# Editing a minibinder against small ribosomal subunit protein uS4

The target was small ribosomal subunit protein uS4.

Target sequence: MQLMAKQKLKGYYGNISEKQFRRYYQEAVRRKGDTSENLINLLERRLDAVIYRMKFAITPFAARQFINHGHVLVNGRKMNIPSYLVKDGDVIEIREKSKQLAIVLDATQTNERDVPEYMEVDHRQMKGTFIRGPKFSDVPYPVQMEPNLVVEYYSR

Starting binder sequence: NLLERFRQLSLDQQYEVIAELYQLAEDMKSSLSSEERRQLKAAFKALRDEDGFIDLDDVESLDNLFSTLISVGSENVEEKMAEIIEQVAAEQ

The predicted pose of the binder on its target:
Amino acid sequence: MQLMAKQKLKGYYGNISEKQFRRYYQEAVRRKGDTSENLINLLERRLDAVIYRMKFAITPFAARQFINHGHVLVNGRKMNIPSYLVKDGDVIEIREKSKQLAIVLDATQTNERDVPEYMEVDHRQMKGTFIRGPKFSDVPYPVQMEPNLVVEYYSR
Amino acid sequence: NLLERFRQLSLDQQYEVIAELYQLAEDMKSSLSSEERRQLKAAFKALRDEDGFIDLDDVESLDNLFSTLISVGSENVEEKMAEIIEQVAAEQ
């Protein structure tokens, strides 16, 4: 169960490597507060996760490719690091030349998911603001995630 | 040294420093030869896998990036790198 919970969470965020995922766990332990909440907060701050949540890409994998190819600005500067950890108040936007890509248009028009409350997005401008790190209960996962079991896996 | 100081930063601070180093590289690009630009691009690429993940535990690749920046940059680039690291460290 603990291993399955870990693999499910890693898979959701685009198959993050075990080395990188363990680093998120270690940082979550170092921070004050509940380790499982800290872990979720760190994962949701990944730029590729943010692009996905803002509906600028249809999957976290697509978001990563989009960022790698230089289509994304953070606070007006090109950001090509999908694992960059977005800060409260960061402004995320799609470069003007990239706004007409069919993939971006498809992502913004889907009715399958809504932008969560910890972000604000203007899809006409393709621009959004990361307001705050979420609590686990705020994250709109499509399946049940068990971050407490992930923490237990690494603490064994 | 700069690498040792970098490795003492938190996870999010390390990513912010890497992002600032990308910007530093972009700012110096027009003053670099074609070979110097290739060397610097390769140093950044060595940190990244196909999925865009940066291996912050790859000390060899990080050392190569820092050394390459200092080698190809102007005489004040090392000071700029130190300023970046300390500014990011102070923003906690």

All structures and outcomes below are a model's predictions, plausible but untested by experiment.

## Arginine 48 to asparagine

Changing the binder's arginine 48 to asparagine weakened the modelled interaction. From a loop, Arg48 had hydrogen-bonded to the target's Asn68 and to the backbone of its Asn80, also resting against the latter. With asparagine, the binder could not be placed reliably. The shorter side chain probably could not span those partners, and the starting design was kept.

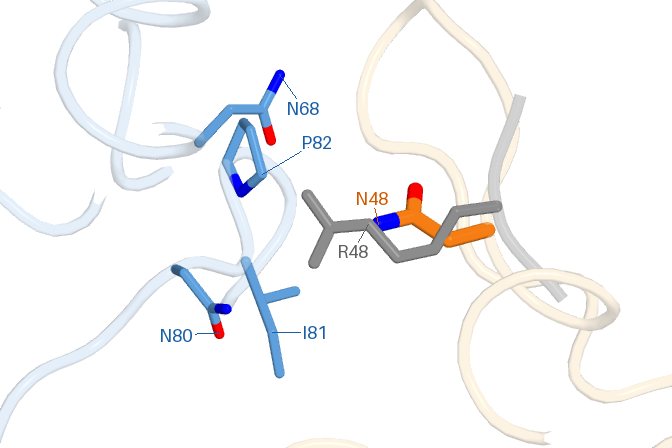
Binder arginine 48 (gray) to asparagine (orange), with target Asn68, Asn80, Ile81 and Pro82 in blue. In every panel, a dashed line is a polar contact in that particular model; a bond that most other predictions lack is treated as absent in the text.

## Glutamate 20 to lysine

Glutamate 20 to lysine, in the binder's second helix, was predicted to be neutral. Glu20 had formed a salt bridge with target Arg77, whereas lysine found no lasting partner. Binder Gln23 also lost its hydrogen bond to that arginine, while binder Tyr22 gained contact with target Asn80. Tolerance of a charge reversal suggested that the bridge contributed little, as is common for exposed ion pairs. The edit was not kept.

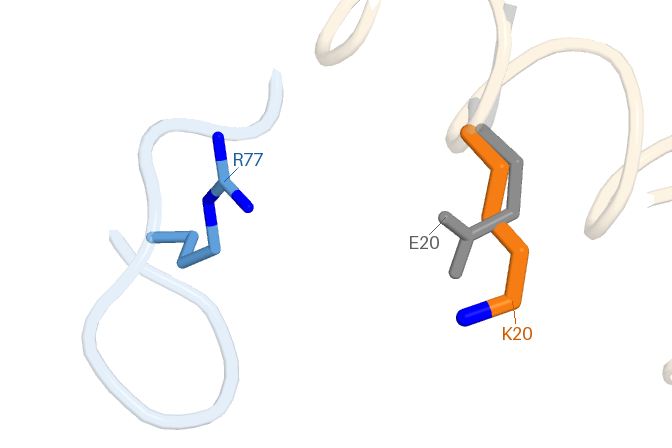
Binder glutamate 20 to lysine, with target Arg77.

## Arginine 48 to serine

The variant changing arginine 48 to serine scored below the starting design and was dropped. Where arginine had linked the loop to target Asn68 and Asn80, serine left the binding arrangement uncertain. Both serine and asparagine can form hydrogen bonds, so polarity alone seemed insufficient: arginine's reach or charge probably mattered.

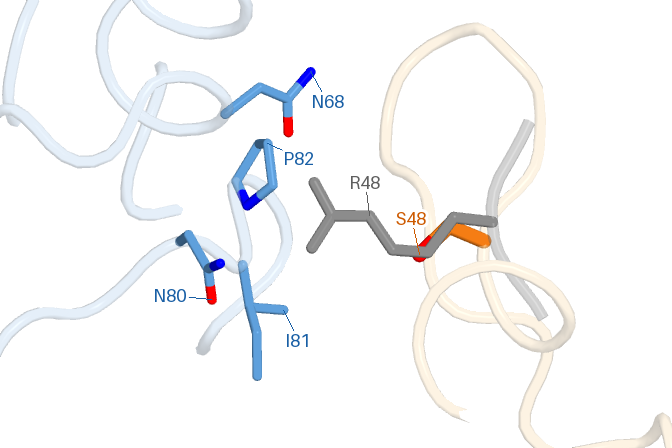
Binder arginine 48 to serine, with target Asn68, Asn80, Ile81 and Pro82.

## Glutamine 23 to histidine

Glutamine 23 to histidine, in the second helix, was predicted to be beneficial. Like glutamine, histidine lay against target Arg77 and hydrogen-bonded to it, but it added a hydrogen bond to the backbone of target Lys78. Its rigid ring, with two nitrogens, may have suited holding both partners.

Elsewhere, binder Glu91 gained a salt bridge with target Lys87, while binder Ala19 lost contact with target Tyr84 and the backbone of binder Ile54 lost its hydrogen bond to target Gln20. This variant became the best design so far.

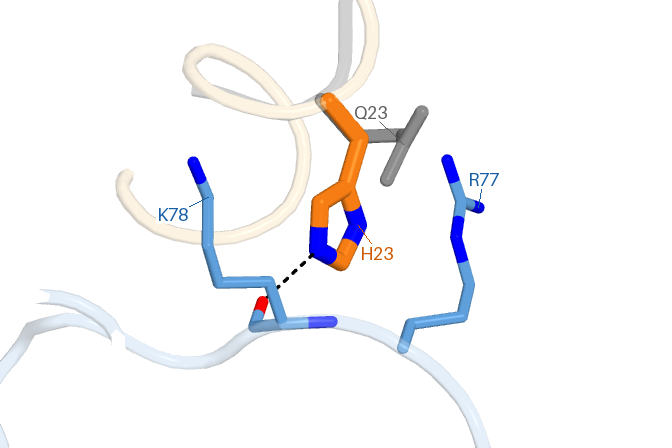
Binder glutamine 23 to histidine, with target Arg77 and Lys78.

## Histidine 23 to glutamate

The modelled interaction got weaker on changing the new histidine 23 to glutamate. Glutamate still touched target Arg77, but the hydrogen bonds to that residue and to target Lys78 disappeared. Binder Glu91 lost its salt bridge too, although binder Glu16 gained a hydrogen bond to target Tyr84. An acid beside an arginine produced no salt bridge here, suggesting that geometry mattered more than opposite charge. His23 stayed.

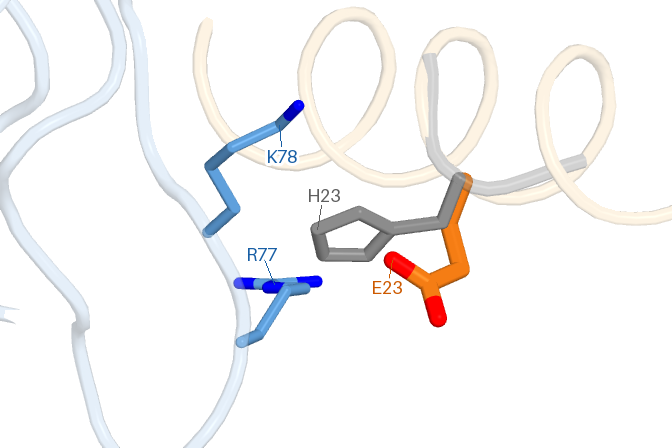
Binder histidine 23 to glutamate, with target Arg77 and Lys78.

## Leucine 11 to proline

Leucine 11 to proline scored far below the best design so far. In the second helix, leucine had nestled against target Tyr24, Glu27 and Leu85; with proline, no trustworthy complex emerged. Proline lacks the backbone amide hydrogen used in helical hydrogen bonding, so the edit may have disturbed the helix as well as removing a hydrophobic anchor. Leucine was retained.

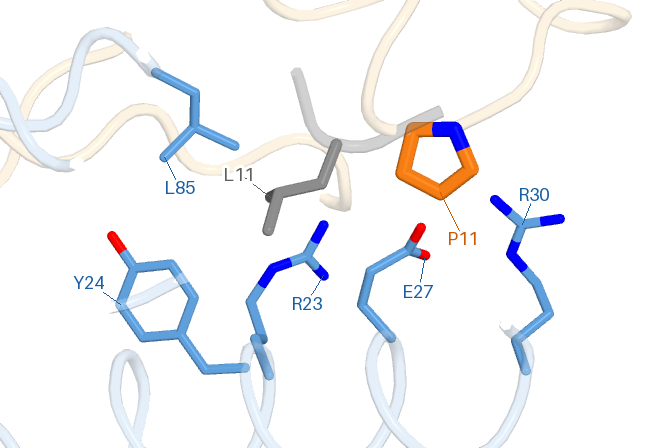
Binder leucine 11 to proline, with target Arg23, Tyr24, Glu27 and Leu85.

## Glutamine 14 to methionine

Changing glutamine 14 to methionine left the modelled interaction about as strong as before. This second-helix glutamine had hydrogen-bonded to target Arg23, which the nonpolar methionine only grazed. The bond therefore appeared dispensable, but the edit offered no advantage and was set aside.

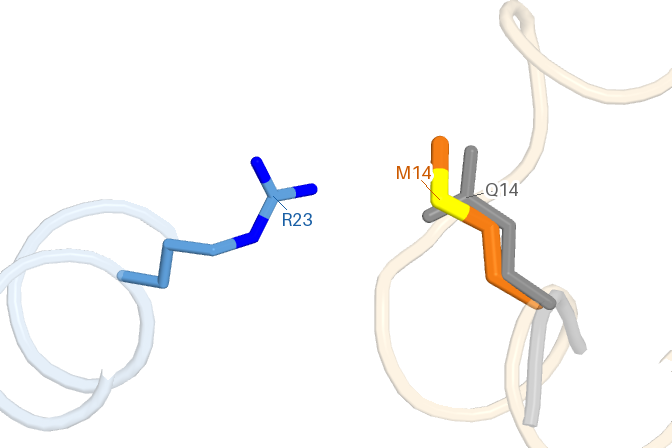
Binder glutamine 14 to methionine, with target Arg23.

## Glycine 52 to glutamine

Glycine 52 to glutamine, in the binder's loop, was predicted to be neutral and was not adopted. Glycine had only brushed target Asn68 and Pro82. Glutamine settled against target Arg64 and Asn68 and hydrogen-bonded to the latter. The added contacts brought no evident gain, perhaps because ordering a flexible polar side chain and stripping away its water carries a cost.

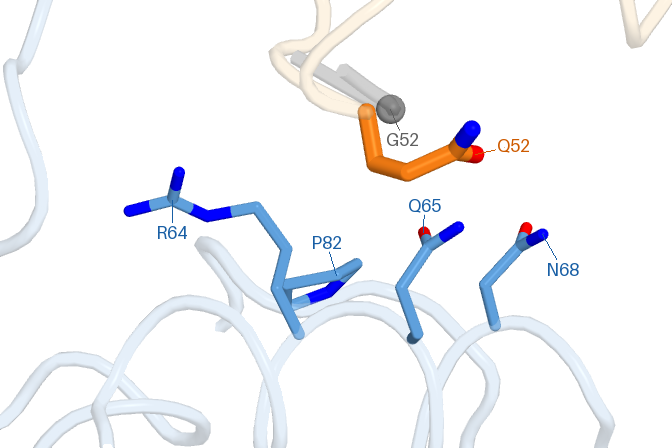
Binder glycine 52 to glutamine, with target Arg64, Gln65, Asn68 and Pro82.

## Aspartate 57 to proline

Aspartate 57 to proline was predicted to be deleterious. The loop aspartate had rested against target Lys19 and formed a salt bridge with target Arg23, which proline scarcely reached. Binder Gln14, Tyr22 and Phe53 also lost contacts, despite new backbone hydrogen bonds from binder Ile54 and Leu56 to target Ser83 and Arg23, respectively. Either the missing negative charge or a constrained loop could have been responsible. Asp57 remained.

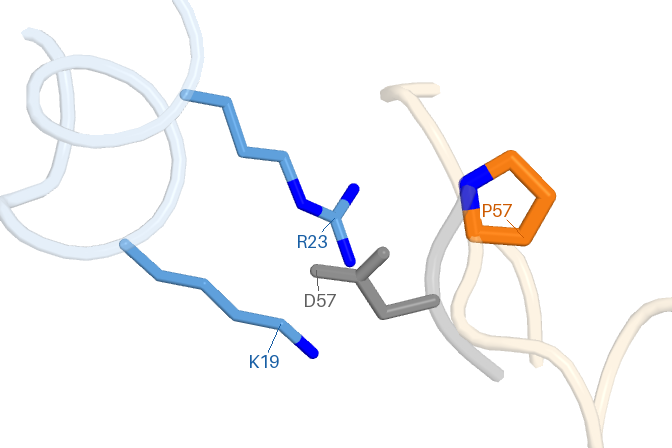
Binder aspartate 57 to proline, with target Lys19 and Arg23.

## Aspartate 51 to leucine

The variant changing aspartate 51 to leucine scored about level with the best design so far. A backbone hydrogen bond between this loop residue and target Asn68 gave way to glancing contact with target Arg64 and Gln65. That bond seemed unimportant, and these polar neighbours probably offered leucine little. The edit was not carried forward.

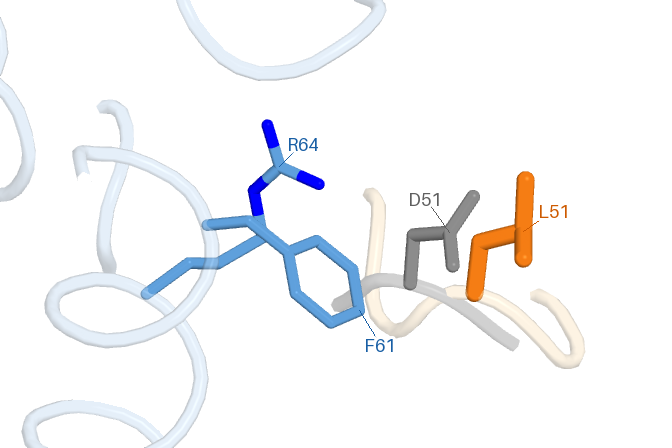
Binder aspartate 51 to leucine, with target Phe61 and Arg64.

## Tyrosine 15 to arginine

Tyrosine 15 to arginine made the modelled interaction much weaker and was discarded. From the second helix, tyrosine had lain across target Ser83, Tyr84 and Leu85 and hydrogen-bonded to target Gln20 and Ser83. The arginine variant had no dependable placement. One plausible cause was the cost of burying a charge against this partly hydrophobic surface.

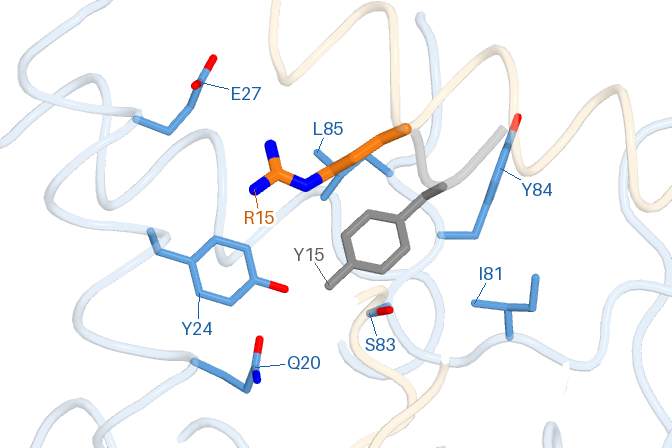
Binder tyrosine 15 to arginine, with target residues including Gln20, Ser83, Tyr84 and Leu85.

## Leucine 56 to phenylalanine

Changing leucine 56 to phenylalanine made little difference to the modelled interaction. The loop leucine had leaned on target Arg23, while the larger ring only skimmed it. Other contacts shifted: for example, binder Ile18 and Tyr22 lost touch with target Ile81, while binder Ala19 regained target Tyr84. Gains and losses may have cancelled, and leucine stayed.

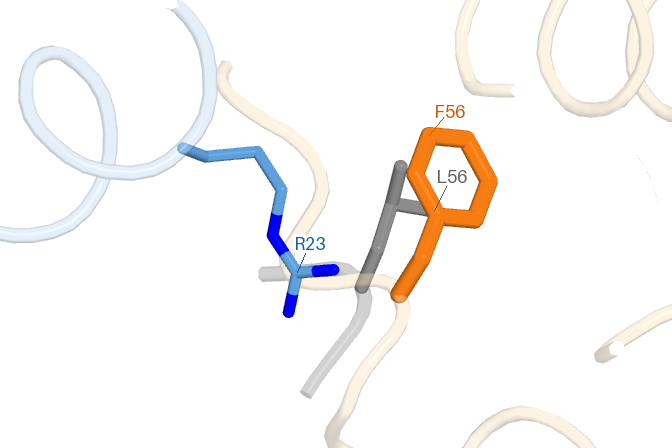
Binder leucine 56 to phenylalanine, with target Arg23.

## Tyrosine 15 to leucine

Tyrosine 15 to leucine scored above the best design so far. Of tyrosine's contacts, leucine kept only the packing against target Leu85, giving up the hydrogen bonds. Elsewhere, binder Asp51 came to rest against target Arg64.

The contacts alone did not explain the gain. Taken with the arginine result, it suggested that this site preferred a compact hydrophobic side chain, and leucine's tendency to form helices may have helped. Leu15 was carried forward alongside His23.

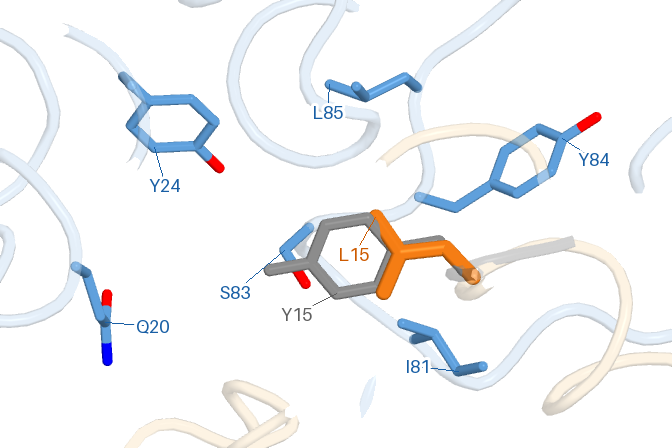
Binder tyrosine 15 to leucine, with target residues including Gln20, Ser83, Tyr84 and Leu85.

## Aspartate 49 to threonine

The prediction for aspartate 49 to threonine was neutral. Neither residue made persistent contact with the target, which probably explained why this loop position tolerated a change despite adjoining the binder's sensitive Arg48. Aspartate was left in place.

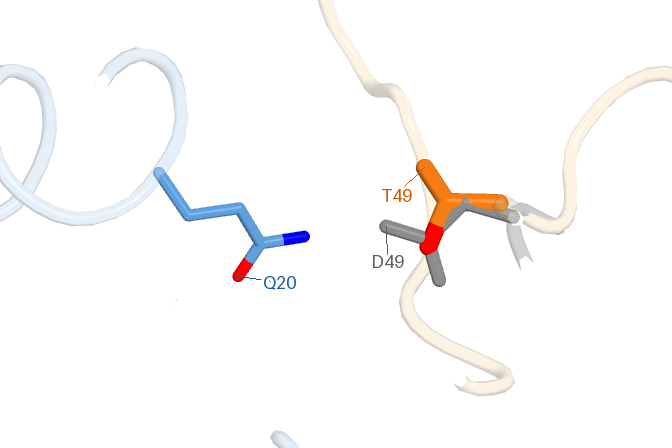
Binder aspartate 49 to threonine, with target Gln20.

## Phenylalanine 53 to aspartate

The modelled interaction grew stronger on changing phenylalanine 53 to aspartate. Aspartate preserved this loop position's contact with target Gln20 and added a salt bridge to target Arg46, while binder Ile54 gained packing against target Ile81. A small acid apparently suited these polar, positively charged surroundings better than an aromatic ring. Asp53 joined Leu15 and His23 in the best design so far.

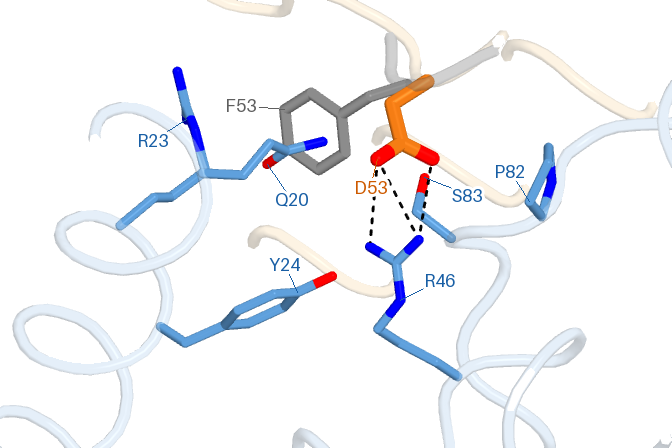
Binder phenylalanine 53 to aspartate, with target residues including Gln20, Arg23 and Arg46.

## Aspartate 51 to leucine, alongside Leu15 and Asp53

In this updated design, aspartate 51 to leucine was again predicted to be neutral. Packing against target Arg64 and the backbone hydrogen bond to target Asn68 were replaced by faint contacts with those residues and with target Asn15, Ser17, Phe61 and Gln65. Leucine seemed to find no snug pocket, and the edit was not kept.

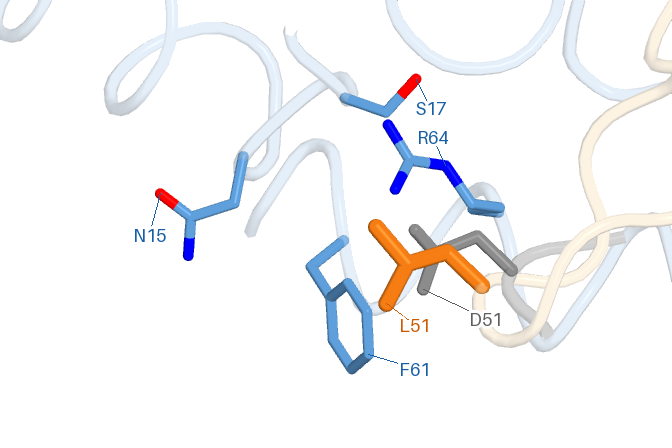
Binder aspartate 51 to leucine, with target Asn15, Ser17, Phe61 and Arg64.

## The resulting design

The best design overall combined tyrosine 15 to leucine, glutamine 23 to histidine and phenylalanine 53 to aspartate. It scored far above the starting design, and its interface was predicted with confidence.

Final binder sequence: NLLERFRQLSLDQQLEVIAELYHLAEDMKSSLSSEERRQLKAAFKALRDEDGDIDLDDVESLDNLFSTLISVGSENVEEKMAEIIEQVAAEQ

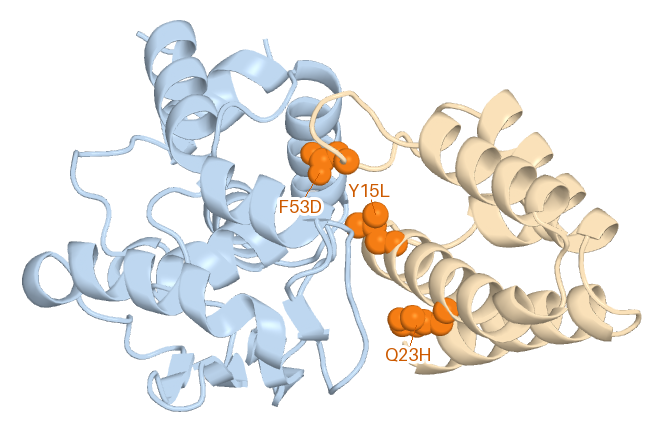
The final complex, with the target pale blue, the binder pale orange and the edited side chains Leu15, His23 and Asp53 as orange spheres.

## What this target wants from a binder

The predictions favored a helix with hydrophobic side chains at binder positions 11 and 15, where leucines met target Leu85, and a histidine at position 23 that hydrogen-bonded to target Arg77 and the Lys78 backbone. In the binder's loop, they favored a long arginine at position 48, reaching target Asn68 and Asn80, and aspartates at 53 and 57, paired with target Arg46 and Arg23. Binder Ile18, Tyr22 and Ile54 also covered target Ile81, although no edit tested them.

The predictions argued against proline at binder positions 11 and 57, arginine at 15, glutamate at 23 and short polar residues at 48. Positions 14, 20, 49, 51, 52 and 56 tolerated the substitutions tried without benefiting. Overall, matching each side chain to its local surroundings appeared to matter more than simply adding contacts.